# DUF86 domain-containing protein: a nanobody design notebook

Target, the bacterial DUF86 domain-containing protein: MSISERYRQILERIDQESDHLYEILPESTNKALRLVDIATEELQDLVDSVGEIPQFQLEAKLSPVLLDAHGYLDRARVMLEKDGHQRAVDIIWELEQGIYRLLNDL

Starting nanobody, numbered sequentially along the chain: QVQLQESGGGLVQPGGSLRLSCAASGSTSGIKYMGWYRQVPGKERELVATIDNDDYTMFADSARGRFTISRGNAKNTVYLQMNNLKPEDTAVYYCWSLSQGPVVEITWGQGTQVTVSS

This is the structural model for those sequences.
Amino acid sequence: MSISERYRQILERIDQESDHLYEILPESTNKALRLVDIATEELQDLVDSVGEIPQFQLEAKLSPVLLDAHGYLDRARVMLEKDGHQRAVDIIWELEQGIYRLLNDL
Amino acid sequence: QVQLQESGGGLVQPGGSLRLSCAASGSTSGIKYMGWYRQVPGKERELVATIDNDDYTMFADSARGRFTISRGNAKNTVYLQMNNLKPEDTAVYYCWSLSQGPVVEITWGQGTQVTVSS
Repeated sequence: MSISERYRQILERIDQESDHLYEILPESTNKALRLVDIATEELQDLVDSVGEIPQFQLEAKLSPVLLDAHGYLDRARVMLEKDGHQRAVDIIWELEQGIYRLLNDL
Repeated sequence: QVQLQESGGGLVQPGGSLRLSCAASGSTSGIKYMGWYRQVPGKERELVATIDNDDYTMFADSARGRFTISRGNAKNTVYLQMNNLKPEDTAVYYCWSLSQGPVVEITWGQGTQVTVSS
């Protein structure tokens, strides 16, 4: 699977889990879930062009976007952990690991 | 341009601890992330930990709970405290930085060997 396909797959997964989290969590968690939305927005900025990035530019182009998205997810996870939403914490942790694995393979 | 200088590697027994240091010099005002990768020869590199300008951190799952990343007083030095070391932590550890400005620049240190062996 190419880097561009993996990038799109990560974005699709985060978007799907965001919708799920909004369905299962109370409105009191909306500030944390907004951070998940911001991570999605950060990744979407490159989604249409990622397949056209030359191989030698992938690390420099993708690393800051992936690290920023990871940071937003991690902030959301910490907020939800403080409120005791452990299922959501586990979901977001797995999303963070997806980003981590792509960062490793750049 | 950024220059990175690592120190603190060495030989340690399983269960031991080491503290790695990385000092950044040169054009450091643009640095947004600093952190550590490690690599065993013949294997893929592994991102171990990062720290951003607001002290948010990322850790590899294998390092979570055992390793801590922090900044020094001057903020151009990062430390990797490695506790409860295991033989699988044996690798060359590279400091790296990501500067963000008109051009994104990634800089790597020279590497420091960590060996965990009885």

Structures and effects alike were computed with a structural model; they are likely predictions, not measurements, and remain unverified.

## Step 1: Y56N + T57E

Both substitutions fell in CDR2 of the binder. Y56 packed against the target's R75, and its neighbor T57 made only glancing contact with the target's D74.

Scored Y56N + T57E. Verdict: a large predicted loss, so the starting design remained the working design. The model settled on no reliable placement, so no new contacts could be read. A likely reason is that asparagine has no ring to lay against R75, while glutamate brings a negative charge near the acidic D74. The pair was not separated.

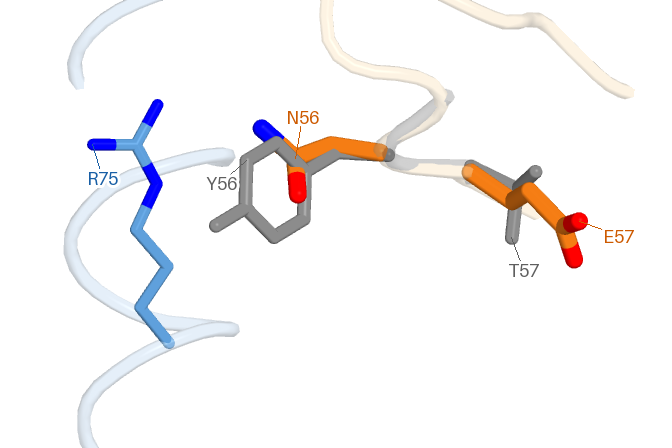
Close-up of Y56N + T57E laid onto the earlier design's pose, with the old side chains in gray, the new ones in orange and the target's R75 in blue. In every panel, a dashed line is a polar contact in that particular model; the text goes by what most predictions agree on, which may be fewer bonds.

## Step 2: D52N + Q100L

D52 sits in CDR2 and lightly touched the target's R75. Q100 sits in CDR3, where it brushed the target's P64.

D52N + Q100L may render the binder much less potent at binding the target than the working design, according to the prediction. Neither substitution was kept. Again no dependable pose emerged. The contacts at stake were slight, and they do not explain so large a drop.

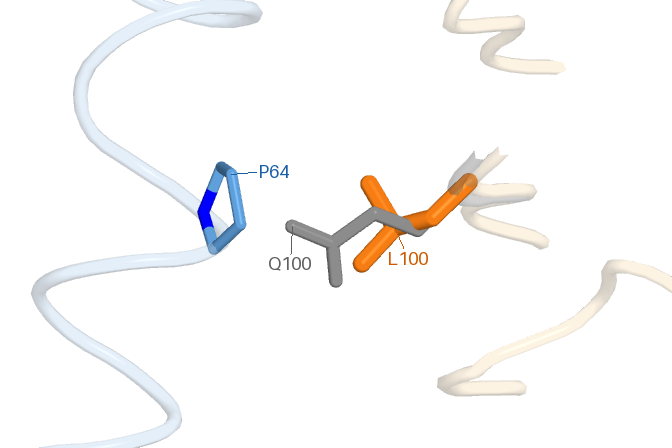
Close-up of Q100L laid onto the earlier design's pose, beside the target's P64.

## Step 3: Y56W + L98P

This step returned to Y56 in CDR2, still packed against the target's R75, and paired it with L98 in CDR3, which packed against the target's S63 and P64.

The Y56W + L98P variant's predicted binding to the target far outperformed that of the working design, and both substitutions were carried forward. W56 now hydrogen-bonded to D74 and packed against D74 and R75. P98 kept only a light touch on S63 and P64. Elsewhere, the binder's W96 gained a hydrogen bond to E59 and packing on S63, and the binder's R64 no longer sat close to the like-charged R77. The larger aromatic surface of tryptophan, with its ability to hydrogen-bond, probably helped, though the step did not isolate it from L98P.

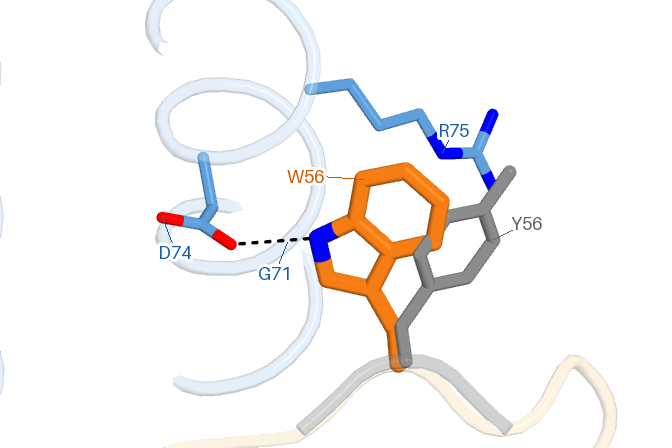
Close-up of Y56W beside the target's G71, D74 and R75.

## Step 4: T28I + T57A

T28 lies in CDR1 and T57 in CDR2. In the working design, neither held a lasting contact with the target.

T28I + T57A was predicted to leave the binder's hold on the target tighter than in the working design, a plain gain. Both substitutions were carried forward. I28 still touched nothing on the target, and A57 came only fleetingly near D74. The contacts do not explain the improvement.

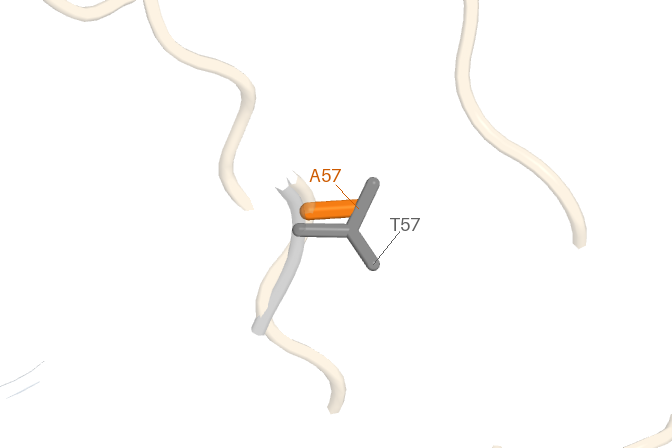
Close-up of T57A, where no target residue is close enough to be drawn.

## Step 5: Y33F + D52G

Y33, in CDR1, hydrogen-bonded to D68 of the target, both to its side chain and to its backbone, and also to the backbone of L67; its ring packed against both residues. D52, in CDR2, now formed a salt bridge with the target's R75.

Versus the working design, the Y33F + D52G variant was probably the weaker binder, by a plain predicted margin, and it was set aside. The binder shifted to a different pose, in which F33 packed against L103 and G52 held nothing. Phenylalanine keeps the ring but lacks the hydroxyl needed for tyrosine's hydrogen bonds, which may account for part of the loss; the missing charge at position 52 may account for some too.

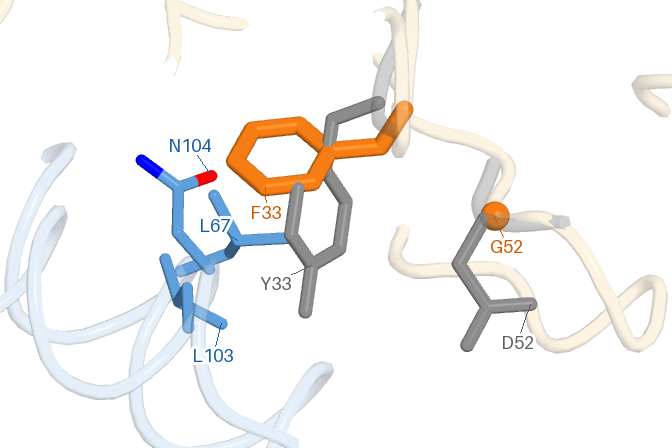
Close-up of Y33F + D52G with the old binder laid onto the new pose, beside the target's L67, L103 and N104.

## Step 6: D52N + V104I

D52 again began with its salt bridge to the target's R75. V104, in CDR3, packed against the target's A60.

Scored D52N + V104I. Verdict: predicted neutral, and the working design was left unchanged. N52 held no lasting contact, while I104 packed against both A60 and K61. The binder's D54 lost its salt bridge with R75, and W56 gave up its contacts with D74 but packed against G71 and Y72. Y33 gained packing on P64. The added nonpolar contacts may have offset the lost polar ones.

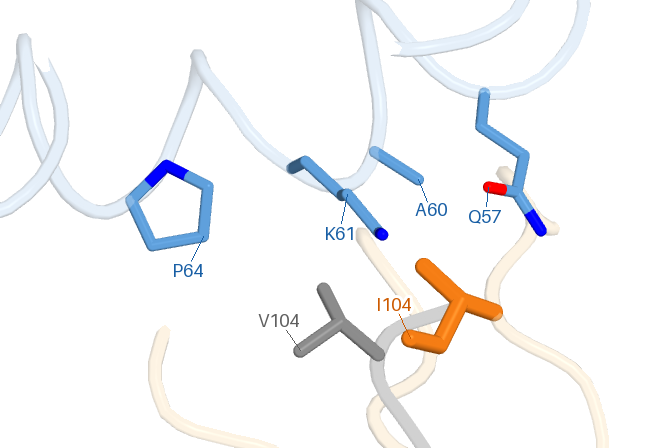
Close-up of V104I beside the target's Q57, A60, K61 and P64.

## Step 7: T50Q + D54Y

Both positions are in CDR2. T50 packed against the target's L67, and D54 formed a salt bridge with the target's R75.

T50Q + D54Y may render the binder much less potent at binding the target than the working design, by the model's estimate. It was not kept. No trustworthy pose was found. One plausible reason is that tyrosine cannot supply the negative charge that D54 offered to R75, though the longer, more polar glutamine near L67 may also have hurt.

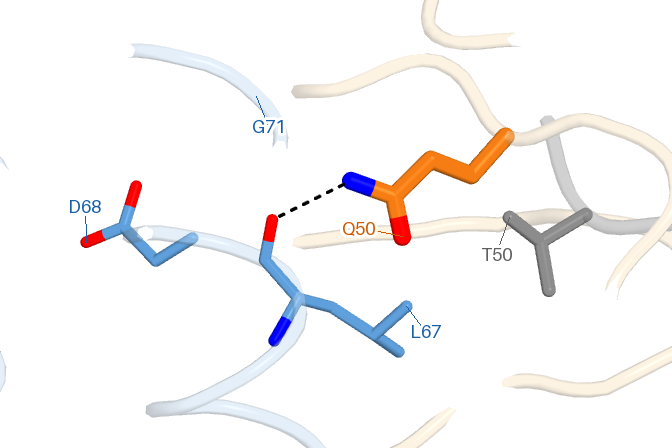
Close-up of T50Q beside the target's L67, D68 and G71.

## Step 8: D54E + I106Q

D54 in CDR2 started from the same salt bridge with the target's R75. I106, in CDR3, packed against the target's E59 and A60.

The D54E + I106Q variant's predicted binding to the target paralleled that of the working design, which stayed in place. E54 preserved the salt bridge with R75. Q106 packed against E59 and hydrogen-bonded to it. S99 of the binder gained packing on A60, but W96 lost its hydrogen bond to E59, and Q100 and V104 lost their packing on P64 and A60. Glutamate carries the same charge as aspartate, which probably explains why position 54 tolerated the exchange.

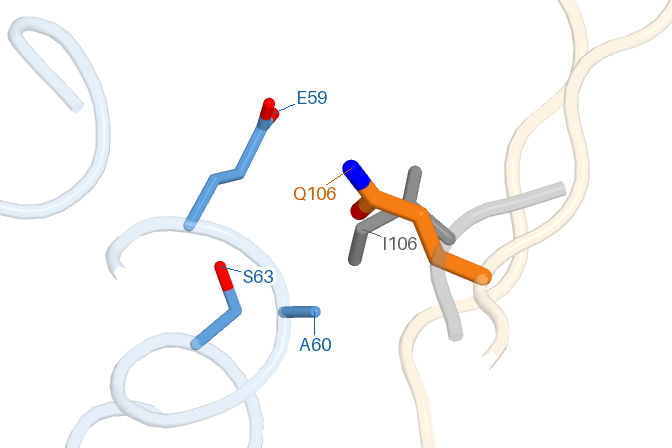
Close-up of I106Q beside the target's E59, A60 and S63.

## Step 9: Y33V + E105R

Y33 in CDR1 held its hydrogen bonds to the target's L67 and D68 and packed against both. E105, in CDR3, only grazed the target's A60.

Y33V + E105R was predicted to leave the binder's hold on the target much looser than in the working design, and neither substitution was adopted. The model gave no pose worth reading. Valine has neither a ring nor a hydrogen-bonding side chain, a likely handicap here; the charge reversal at position 105 may have contributed.

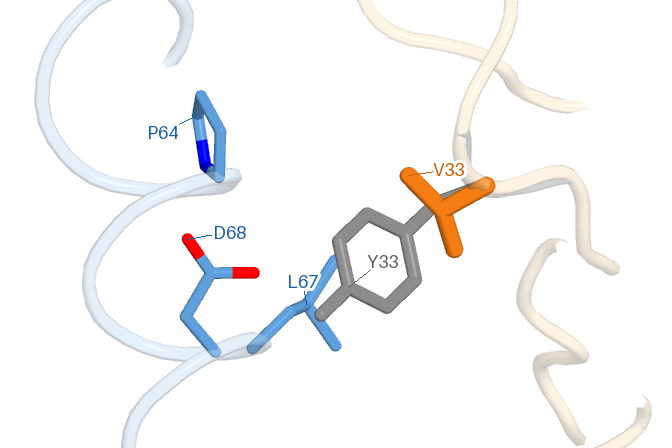
Close-up of Y33V laid onto the earlier design's pose, beside the target's P64, L67 and D68.

## Step 10: Y33F + Q100R

Y33 again began with its hydrogen bonds and packing at the target's L67 and D68. Q100, in CDR3, packed against the target's P64.

Versus the working design, the Y33F + Q100R variant was probably a much weaker binder, as modelled, and it was dropped. No reliable pose came back. As in step 5, phenylalanine could not have replaced tyrosine's hydrogen bonds, but the share due to arginine at position 100 is unknown.

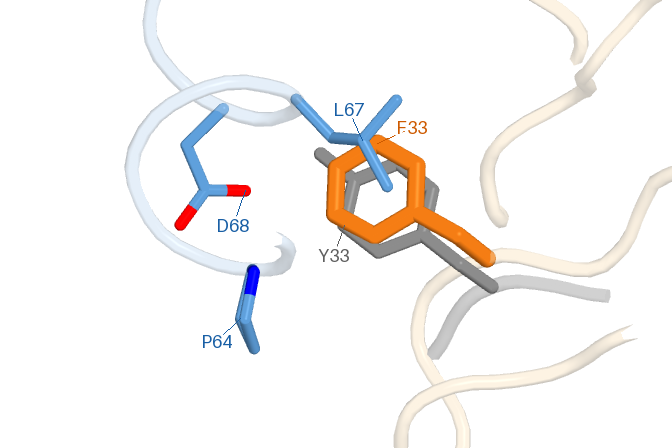
Close-up of Y33F beside the target's P64, L67 and D68.

## Step 11: D52P + I106F

D52 in CDR2 was paired with the target's R75 in a salt bridge, and I106 in CDR3 packed against the target's E59 and A60.

Scored D52P + I106F. Verdict: a large predicted loss, and the working design stood. The binder took up a different pose. P52 held no lasting contact, and F106 packed against H70, W93 and Y100 instead of its former neighbors. The bulkier phenylalanine may have been hard to fit in the original arrangement, although D52P came with it.

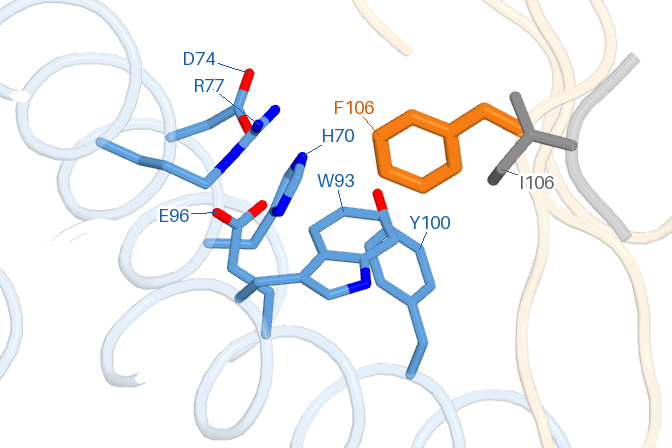
Close-up of I106F with the old binder laid onto the new pose, beside the target's H70, D74, R77, W93, E96 and Y100.

## Step 12: D54L + P98G

D54 in CDR2 formed its salt bridge with the target's R75. P98, the CDR3 residue brought in at step 3, packed against the target's P64.

D54L + P98G may render the binder much less potent at binding the target than the working design, the model predicted. Both substitutions were discarded. The pose could not be trusted, so new contacts are unknown. Leucine carries no charge to pair with R75, and glycine has no side chain to cover P64; either deficit could have mattered.

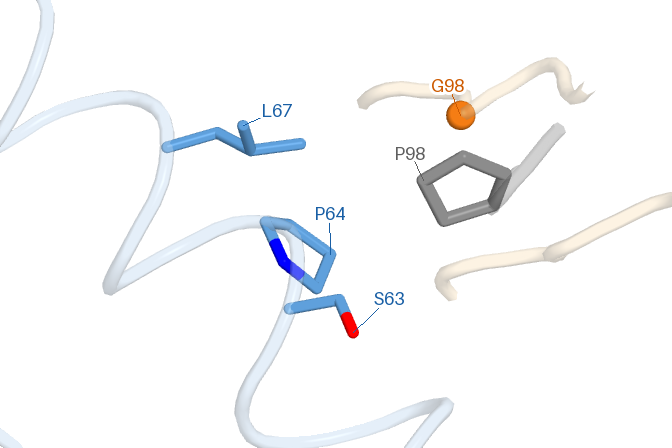
Close-up of P98G beside the target's S63, P64 and L67.

## Step 13: W56Y + E105M

W56 in CDR2 hydrogen-bonded to the target's D74 and packed against D74, R75 and V78. E105 in CDR3 made slight contact with the target's A60.

The W56Y + E105M variant's predicted binding to the target fell far short of the working design's, so W56 and E105 were retained. Y56 kept the hydrogen bond to D74 and packed against G71, D74 and R75, but no longer reached V78. M105 touched A60 as lightly as before. Elsewhere, the D54 salt bridge with R75 and the packing of M58 on L103 disappeared, while Y33 gained packing on P64. Tyrosine's smaller aromatic surface may be part of the reason.

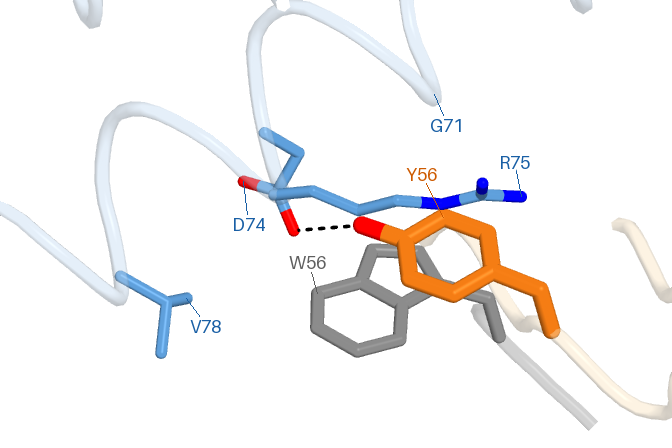
Close-up of W56Y beside the target's G71, D74, R75 and V78.

## Step 14: P98L + V103N

Both substitutions were in CDR3. P98 packed against the target's P64, while V103 had no lasting contact with the target.

P98L + V103N was predicted to leave the binder's hold on the target tighter than in the working design, again a plain gain. Both were carried forward, which restored the starting leucine at position 98. L98 packed against S63 and P64, and N103 still touched nothing. The binder's framework residue R45 gained hydrogen bonds to the backbones of L103 and N104 and packed against N104. In exchange, L47's backbone hydrogen bond to Y100, T50's packing on L67 and W56's packing on D74 were lost. Leucine's nonpolar side chain probably suits the S63 and P64 patch, but the part played by V103N is unclear.

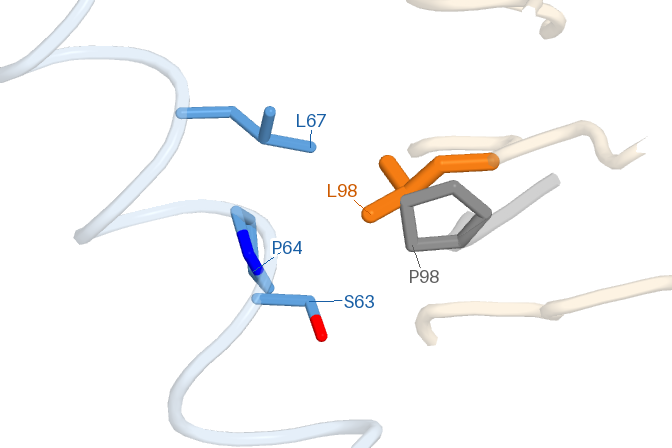
Close-up of P98L beside the target's S63, P64 and L67.

## Step 15: K32R + Y33H

These neighbors lie in CDR1. K32 formed a salt bridge with the target's D68. Y33 hydrogen-bonded to D68 and to the backbones of L67 and D68, and packed against L67.

Versus the working design, the K32R + Y33H variant was probably a much weaker binder, by prediction, and it was not adopted. R32 held no lasting contact, and H33 kept only its packing on L67. R45 lost its contacts with L103 and N104, while L47, T50 and M58 picked up contacts with Y100, L67 and L103 respectively. The likely cost was at D68, which lost its partners at both positions, even though arginine is positively charged like lysine.

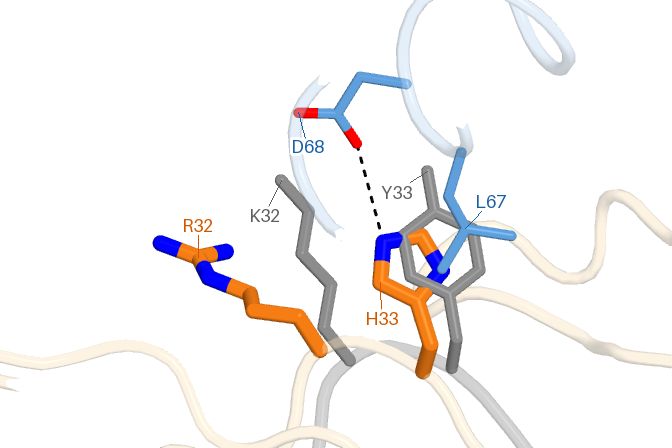
Close-up of K32R + Y33H beside the target's L67 and D68.

## Step 16: Y33H + F59M

Y33 in CDR1 again began with its hydrogen bonds at the target's L67 and D68 and its packing on L67. F59, in CDR2, made a hydrogen bond from its own backbone to the target's Q97.

Scored Y33H + F59M. Verdict: a large predicted loss, and the working design was unchanged. H33 held on to its packing on L67 and a hydrogen bond to D68, but not the bonds to the target's backbone. M59 lost the link to Q97, and R45 again lost its contacts with L103 and N104. L47, T50 and W56 gained contacts with Y100, L67 and G71. Histidine is polar and aromatic, yet it probably replaced only part of what tyrosine offered.

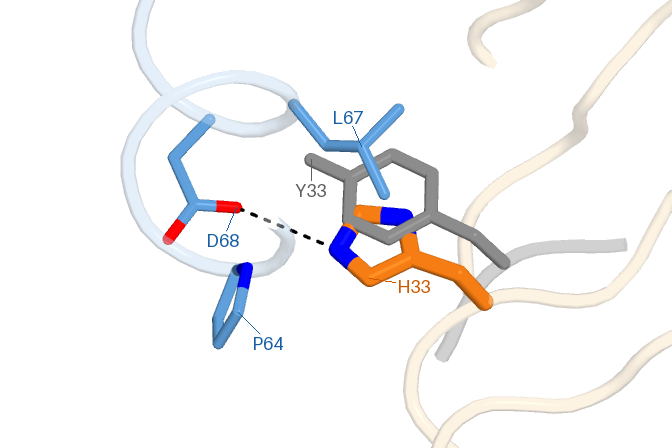
Close-up of Y33H beside the target's P64, L67 and D68.

## Step 17: Y33E + I106G

Y33 in CDR1 had the same contacts with the target's L67 and D68 as before. I106, in CDR3, packed against the target's E59.

Y33E + I106G may render the binder much less potent at binding the target than the working design, as computed. Neither change was kept. No sound pose resulted. Glutamate would put a negative charge next to the acidic D68, a likely source of repulsion, and glycine removes the side chain that covered E59.

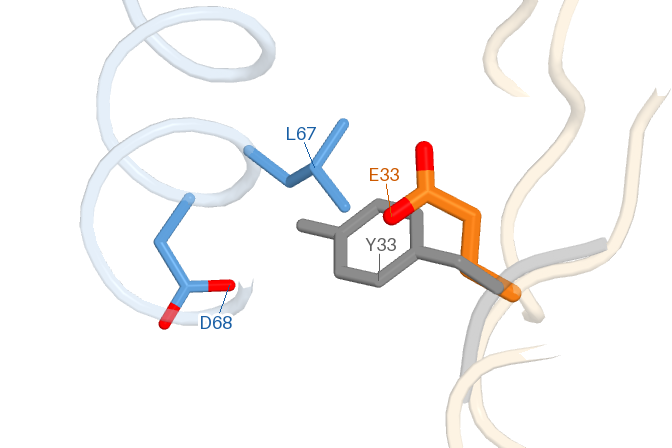
Close-up of Y33E laid onto the earlier design's pose, beside the target's L67 and D68.

## Step 18: K32S + W56D

K32 in CDR1 formed its salt bridge with the target's D68. W56 in CDR2 hydrogen-bonded to the target's D74 and packed against R75 and V78.

The K32S + W56D variant's predicted binding to the target badly underperformed the working design's, which was retained. S32 held nothing lasting. D56 formed a salt bridge with R75, but Y33 lost its hydrogen bond to the backbone of L67, and R45 lost those to the backbones of L103 and N104. The new charge pair probably did not make up for the lost aromatic surface and the lost salt bridge to D68.

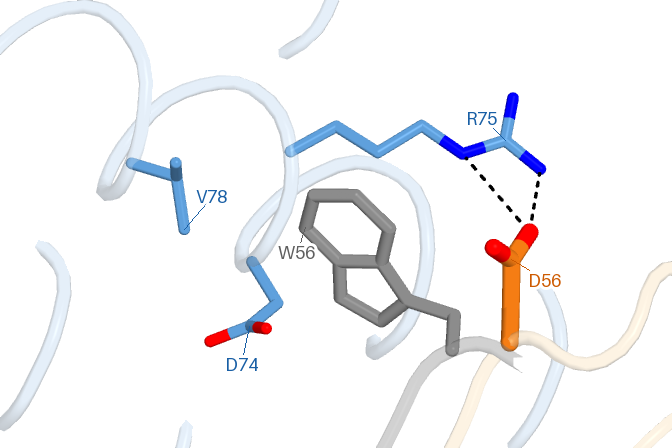
Close-up of W56D beside the target's D74, R75 and V78.

## Step 19: W56Y + M58L

Both residues are in CDR2. W56 had its hydrogen bond to the target's D74 and its packing on R75 and V78; M58 packed against the target's H70 and D74.

W56Y + M58L was predicted to leave the binder's hold on the target much looser than in the working design, and it was set aside. Y56 kept the hydrogen bond to D74 and packed against D74 and R75, but lost V78. L58 packed against H70, G71 and D74. L47 regained its backbone hydrogen bond to Y100, while D54's salt bridge with R75, T50's hydrogen bond to Y100 and R45's packing on N104 vanished. As in step 13, tyrosine's smaller aromatic surface is a plausible contributor.

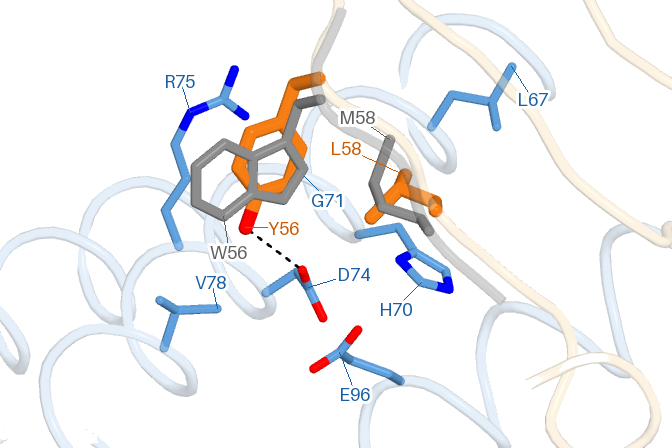
Close-up of W56Y + M58L beside the target's L67, H70, G71, D74, R75, V78 and E96.

## The final design

The design from step 14 was the best overall, and was predicted to bind far better than the start. It differs from the start by T28I, Y56W, T57A and V103N.

Final nanobody: QVQLQESGGGLVQPGGSLRLSCAASGSISGIKYMGWYRQVPGKERELVATIDNDDWAMFADSARGRFTISRGNAKNTVYLQMNNLKPEDTAVYYCWSLSQGPNVEITWGQGTQVTVSS

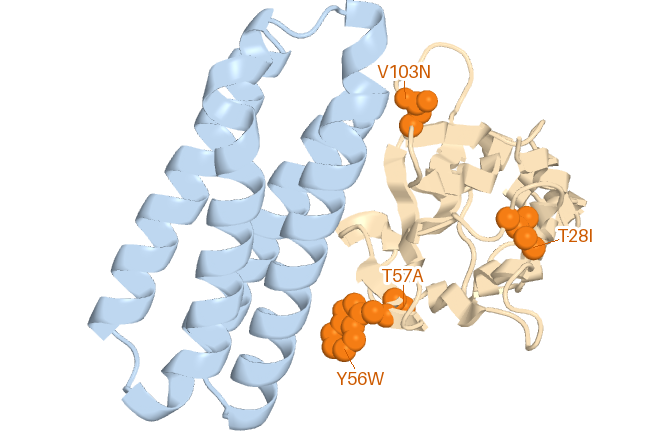
The whole final complex, with the target in pale blue, the binder in pale orange and the side chains that differ from the start as orange spheres.

## What this target wants from a binder

The predictions favor a large aromatic residue at binder position 56, with tryptophan ahead of tyrosine. It lies over the target's R75 and V78 and hydrogen-bonds to D74. Tryptophan arrived with a large gain, and both returns to tyrosine came with large losses, though always alongside another substitution. Asparagine and aspartate also fared badly there.

At position 33 they favor tyrosine, which combines a ring for L67 with hydrogen bonds around D68. Phenylalanine, valine, histidine and glutamate all came with losses. Next to it, lysine at position 32 pairs with D68; arginine and serine lost that contact, again in mixed company.

Around R75, negative charge at positions 52 and 54 looks sensible. Position 54 accepted glutamate, whereas tyrosine and leucine accompanied large losses. The case for D52 is weaker, since D52N was neutral in one pairing.

In CDR3, the predictions favor modest nonpolar side chains against E59, A60, S63 and P64: leucine at position 98, valine or isoleucine at 104, and isoleucine at 106, where glutamine was also tolerated. Glycine at 98 or 106 and phenylalanine at 106 are best avoided, with the caution that none was tested alone. In the framework, R45 and L47 hold the stretch from Y100 to N104, and are reasonable to keep, though neither was varied.

Finally, T28I, T57A and V103N came with gains that their contacts do not explain. They are worth keeping in this design, but are not rules to carry elsewhere.